Tuning a minibinder against a Mesorhizobium repeat protein

The target was a tetratricopeptide repeat protein from an unclassified Mesorhizobium, or possibly one domain of it.

Target sequence: MQSALKAIELGDASGIAEAVVAALHAWKRNFEVAETHWKRALALGPTTPNVLVWVGYICLWSGQLAEAREIGERLRRLSPLEHRDVHELLAFTYYLLGEYEASLDSFRRWDNNNYDRGFANLAACLGQLGRAEEARLAWGRCLERKPGFTLGDYKRGSPYRRQEDVEHWLDGLRKAGIAD

The starting binder had 67 residues and three helices: MKKLTKVIKKKLKKHGFSDEFIDKFFKGLKEYLKKYLGDDDDDDDLDGVDFSKLSPSEVYDIYQSIN

The target's site ran along a helix bearing Ile16, Ala17, Glu18, Val20, Val21, Leu24 and Trp27, across Trp54 and Tyr57, and out to loops holding Arg84 and Tyr115. All structures and outcomes here were predicted by computation, with each swap judged at the modelled interface, and none was measured. Each round altered the parent, the best binder so far.

The first round swapped lysine 3 to glutamine, tyrosine 63 to methionine and glutamine 64 to serine, and was predicted to be severely damaging. Methionine still lay against the target's Leu24 and Trp27, while serine traded contact with target Gly157 for a hydrogen bond to Trp27. Gln3 only grazed the target. Losing the aromatic ring may have mattered, but the swaps could not be separated.

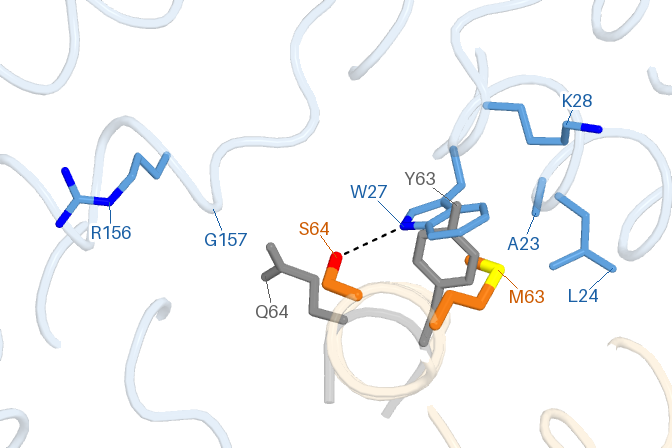
Tyrosine 63 to methionine and glutamine 64 to serine near Leu24, Trp27 and Gly157, with old side chains gray, new ones orange and target residues blue. Each close-up shows one of several predicted models, with close polar atoms joined by dashes; only those that persist from model to model count as bonds in the text.

Tyrosine 63 to arginine, alone, was predicted to impair binding. Arginine reached the same target residues, Leu24 and Trp27, so the difference presumably lay in chemistry: a flat ring suits that greasy surface better than a flexible, charged chain.

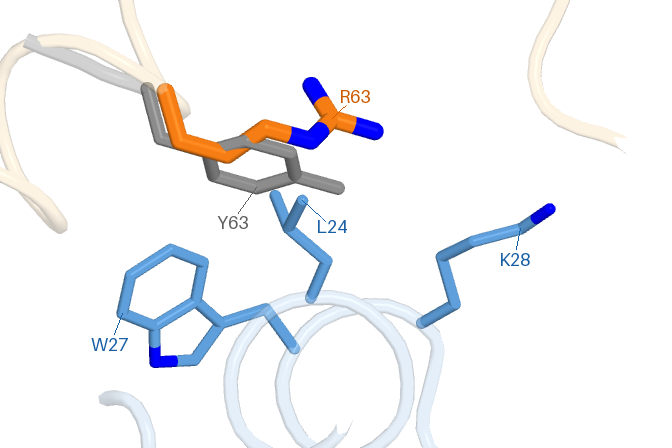
Tyrosine 63 to arginine beside target Leu24, Trp27 and Lys28.

With serine 52 to leucine, predicted affinity was higher, and this became the parent. The loop serine had hardly reached the target's Asn50, whereas leucine rested against it, probably burying more surface. Elsewhere, binder Val7 gained contact with target Ala13.

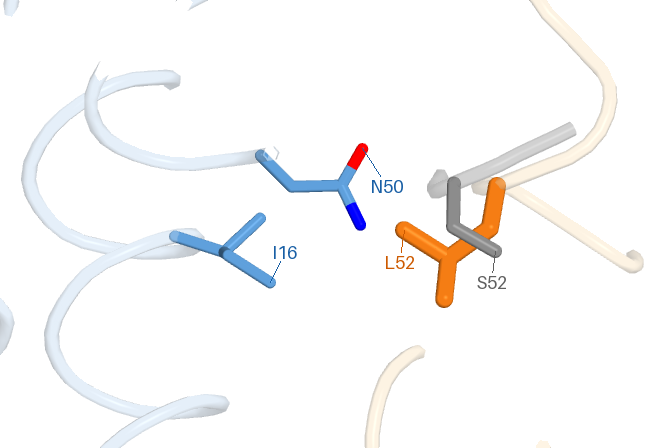
Serine 52 to leucine beside target Ile16 and Asn50.

Combining lysine 3 to tyrosine, lysine 11 to glycine and proline 56 to leucine was disfavored by the calculation. Tyr3 found no steady partner. Glycine gave up the lysine's salt bridge to target Glu18 and most of its packing on Ala17 and Val21, and glycine also tends to loosen a helix. Leucine kept the proline's contacts with target Val53, Trp54 and Tyr57 but missed Trp61. No single swap could be blamed.

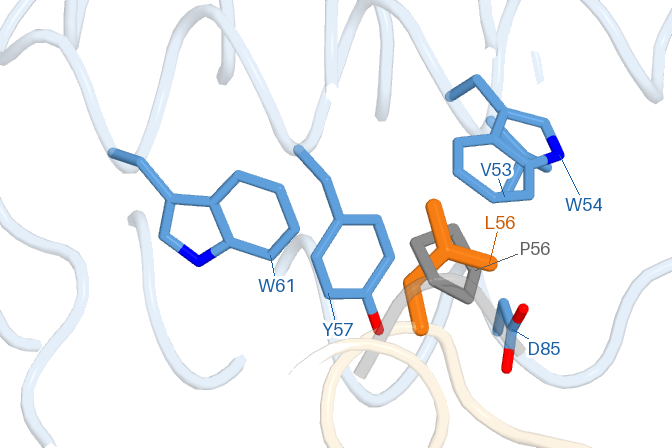
Proline 56 to leucine among target Val53, Trp54, Tyr57 and Trp61.

Isoleucine 22 to valine was predicted to be neutral. Neither side chain, in the binder's second helix, made steady contact with the target, and the parent stayed.

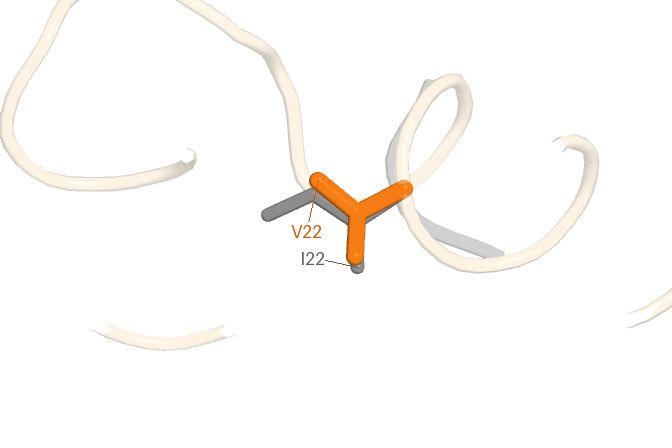
Isoleucine 22 to valine, with no target residue near enough to draw.

Phenylalanine 51 to asparagine was predicted to bind worse. The ring had reached from the binder's loop onto the target's Val20 and Trp54, and asparagine held neither. A small polar amide was probably poor cover for that hydrophobic patch.

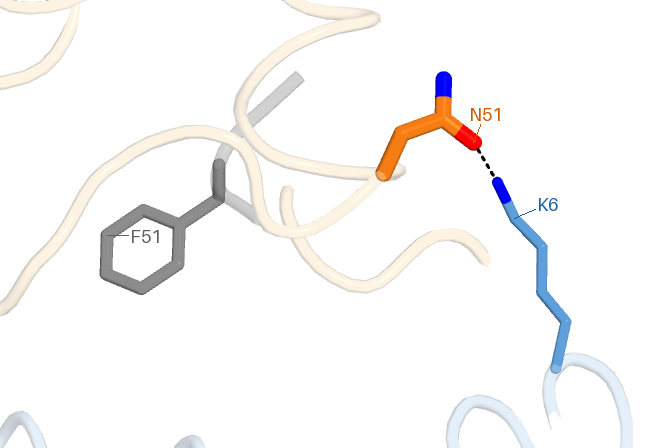
Phenylalanine 51 to asparagine near target Lys6, with the old binder overlaid on the new pose.

Glutamine 64 to leucine left predicted affinity about level and was not kept. Leucine sat against the target's Gly157, which glutamine had only brushed in this parent, but the closer contact brought no clear benefit.

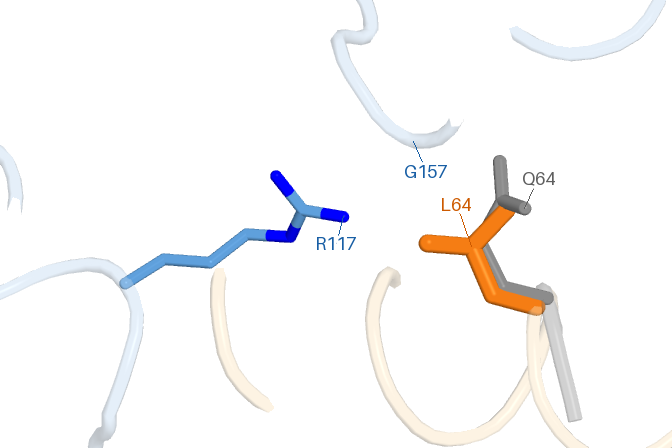
Glutamine 64 to leucine near target Arg117 and Gly157.

The next round swapped leucine 4 to phenylalanine, leucine 12 to valine and histidine 15 to arginine, all in the first helix, and predicted affinity was far lower. Phenylalanine shifted from the target's Ala13 toward Ala17 and Val20, keeping Ile16. The shorter valine held target Val21 but lost Leu24, and arginine left Val21 and His37 for His25. Binder Phe21 also came off Leu24, suggesting that the swaps together disturbed the fit along the target helix.

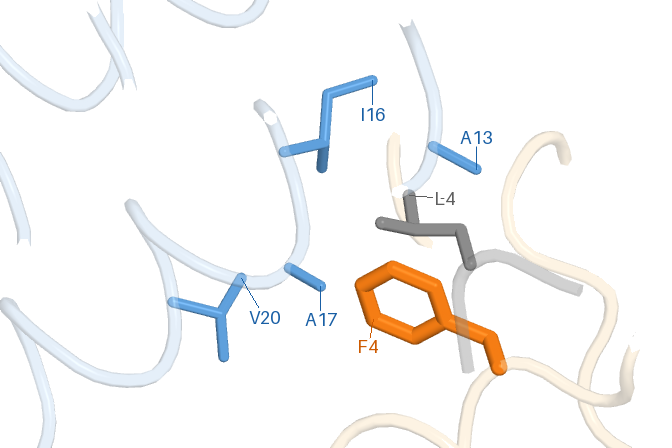
Leucine 4 to phenylalanine near target Ala13, Ile16, Ala17 and Val20, with the old binder overlaid on the new pose.

Aspartate 61 to asparagine was predicted to be tolerated, with no gain over the parent. The amide stayed against the target's Tyr115 and added a hydrogen bond to Asp116. Such a bond may do little more than replace one made with water.

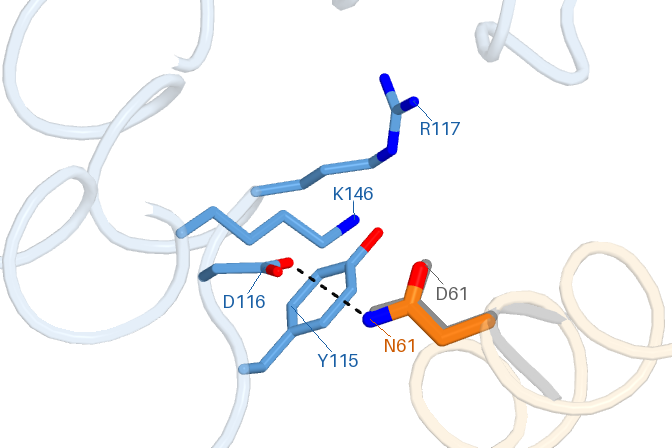
Aspartate 61 to asparagine beside target Tyr115 and Asp116.

Serine 57 to glycine made little difference to predicted binding and was not adopted. It removed a hydrogen bond to the target's Glu88 and most of the contact with Tyr115, so these apparently contributed little.

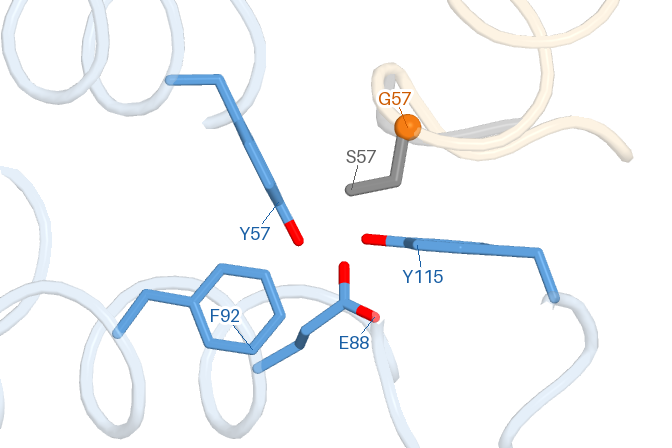
Serine 57 to glycine near target Glu88 and Tyr115.

Together, lysine 11 to tyrosine, lysine 53 to tyrosine and serine 55 to aspartate were predicted to impair binding. Tyr11 lay on the target's Ala17 and Glu18 without the salt bridge, and position 53 lost its backbone hydrogen bond to target Arg84. Asp55 paired with that arginine but also sat near the target's Asp85 and Glu88, where repulsion may have offset the attraction.

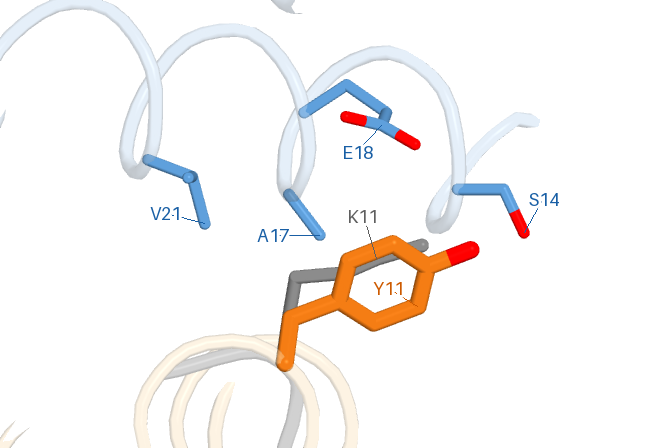
Lysine 11 to tyrosine beside target Ala17, Glu18 and Val21.

The combination of lysine 11 to leucine, leucine 12 to arginine and leucine 54 to glutamate was strongly disfavored by the calculation. The variant could not be placed reliably on the target, so its contacts were unknown. In the parent, Leu12 lay on the target's hydrophobic Val21 and Leu24, and Leu54 skimmed Arg84 and Asp85. A charge at position 12 was a plausible but untested culprit.

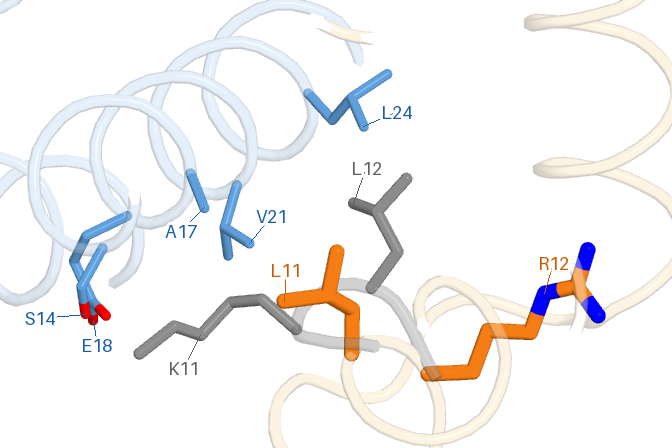
Lysine 11 to leucine and leucine 12 to arginine near target Glu18, Val21 and Leu24, with the variant overlaid on the parent's pose.

Swapping lysine 10 to serine, lysine 11 to alanine and phenylalanine 51 to isoleucine was predicted to be advantageous, and all three passed into the new parent. Position 10 had no steady partner before or after. Alanine gave up the salt bridge to the target's Glu18 and only skimmed Ala17 and Val21, so that bridge was evidently dispensable. Isoleucine kept the packing on target Val20 and Trp54, and neighboring binder Leu52 now also reached target Ile16. The loop may have seated better, though no swap could be credited alone.

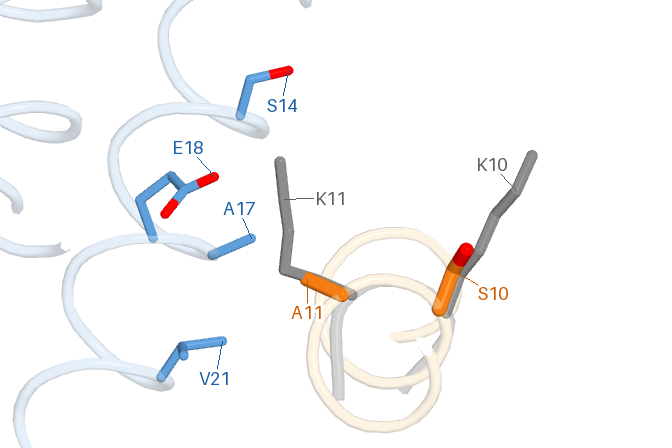
Lysine 10 to serine and lysine 11 to alanine near target Ala17, Glu18 and Val21.

Lysine 3 to proline, aspartate 61 to glutamate and glutamine 64 to leucine were predicted to be neutral as a set and were dropped. Position 3 stayed off the target. The longer glutamate formed salt bridges with target Arg117 and Lys146 but remained near the like-charged Asp116. Leucine touched target Gly157 without the hydrogen bond that glutamine made to its backbone in this parent.

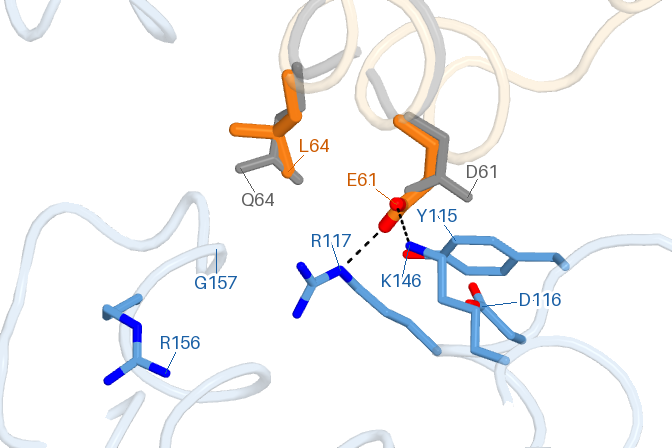
Aspartate 61 to glutamate and glutamine 64 to leucine near target Asp116, Arg117, Lys146 and Gly157.

Valine 7 to lysine was predicted to bind about as well as the parent, which was retained. Lysine kept the contact with the target's Ala13 and extended to Ser14, its charge probably accommodated by water at the interface's edge.

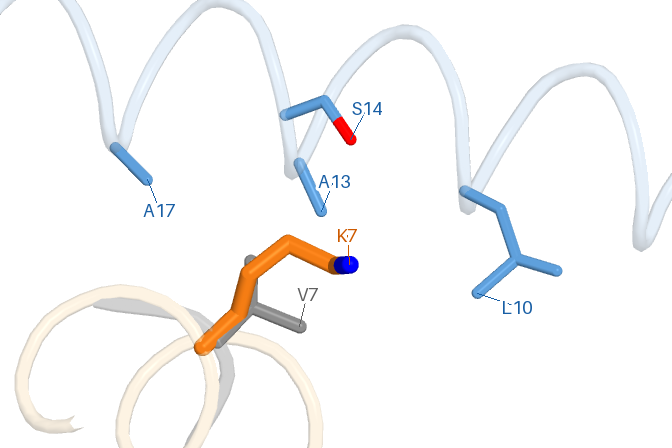
Valine 7 to lysine beside target Ala13 and Ser14.

For leucine 52 to isoleucine, glutamate 58 to leucine and valine 59 to threonine, predicted affinity was lower. Isoleucine kept the target's Asn50 but lost Ile16. Leu58 settled on target Tyr115, while binder Asp61 came off it. Threonine preserved valine's contacts but brought a hydroxyl against target Trp27 and Trp54. The shorter reach at 52 or the polarity at 59 could have contributed.

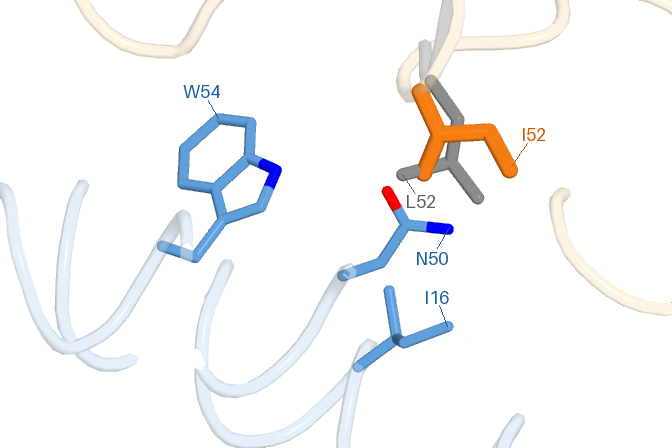
Leucine 52 to isoleucine near target Ile16, Asn50 and Trp54.

Glutamine 64 to leucine, tried alone on the current parent, was predicted to be tolerated but not advantageous. Contact with the target's Gly157 survived and the hydrogen bond to its backbone did not, suggesting that the bond mattered little.

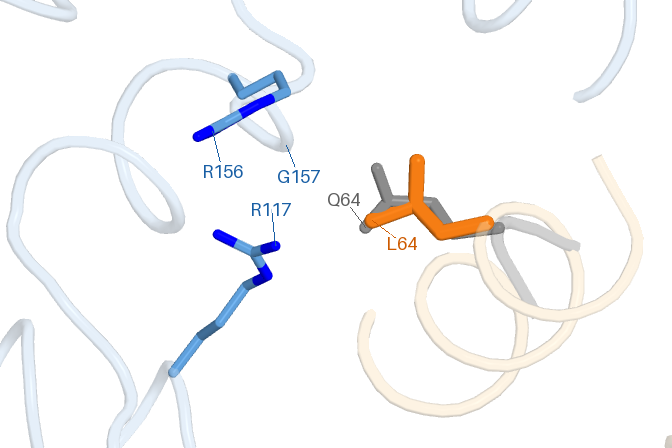
Glutamine 64 to leucine near target Arg156 and Gly157.

Valine 7 to lysine, phenylalanine 25 to leucine and aspartate 61 to glutamate together left predicted binding essentially unchanged. Lysine added a hydrogen bond to the target's Ser14, leucine took over the ring's contact with Leu24, and glutamate again paired with Arg117 and Lys146 beside Asp116. The extra polar contacts gave no net gain, and the parent stood.

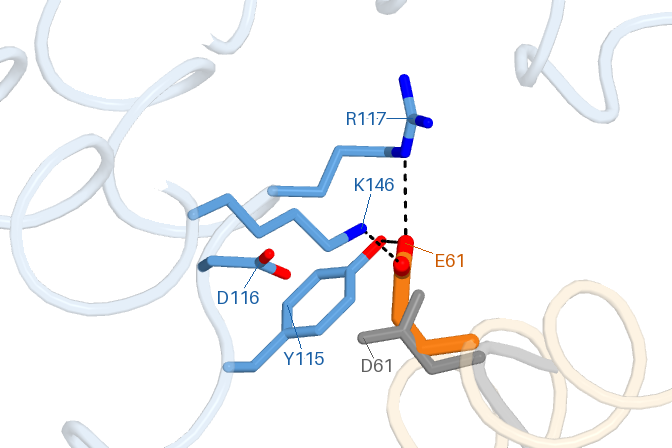
Aspartate 61 to glutamate among target Tyr115, Asp116, Arg117 and Lys146.

The best design carried lysine 10 to serine, lysine 11 to alanine, phenylalanine 51 to isoleucine and serine 52 to leucine. It was predicted to bind better than the start, with a confidently modelled interface.

Final sequence: MKKLTKVIKSALKKHGFSDEFIDKFFKGLKEYLKKYLGDDDDDDDLDGVDILKLSPSEVYDIYQSIN

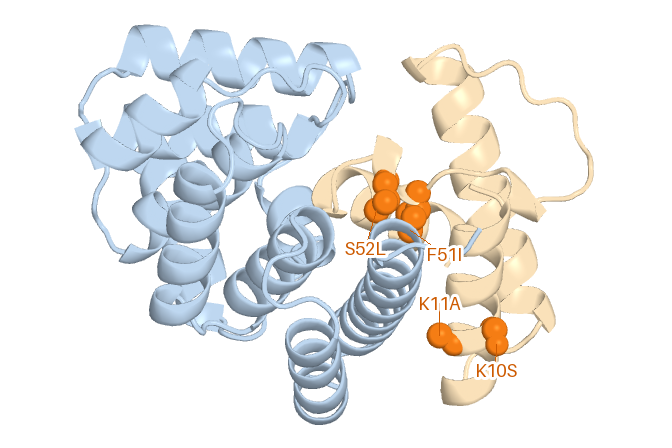
The final complex, with the target pale blue, the binder pale orange and side chains differing from the start as orange spheres.

Overall, the predictions favored hydrophobic cover for this target. The clearest preferences were a nonpolar side chain at binder position 51, over target Val20 and Trp54; leucine at 52, against Asn50 and Ile16; and tyrosine at 63, on Leu24 and Trp27. Binder Leu4, Leu12, His15, Pro56 and Val59 also seemed worth keeping, though they were changed only in groups. Binder Ile8, Phe17, Phe21 and Tyr60 lay in the interface but were never varied.

The predictions argued against a polar amide at 51 and arginine at 63 and, less directly, against shortening or charging position 12 or putting an acid at 55. Binder positions 7, 57, 61 and 64 accepted the alternatives tried, and making or breaking polar contacts there scarcely moved predicted affinity.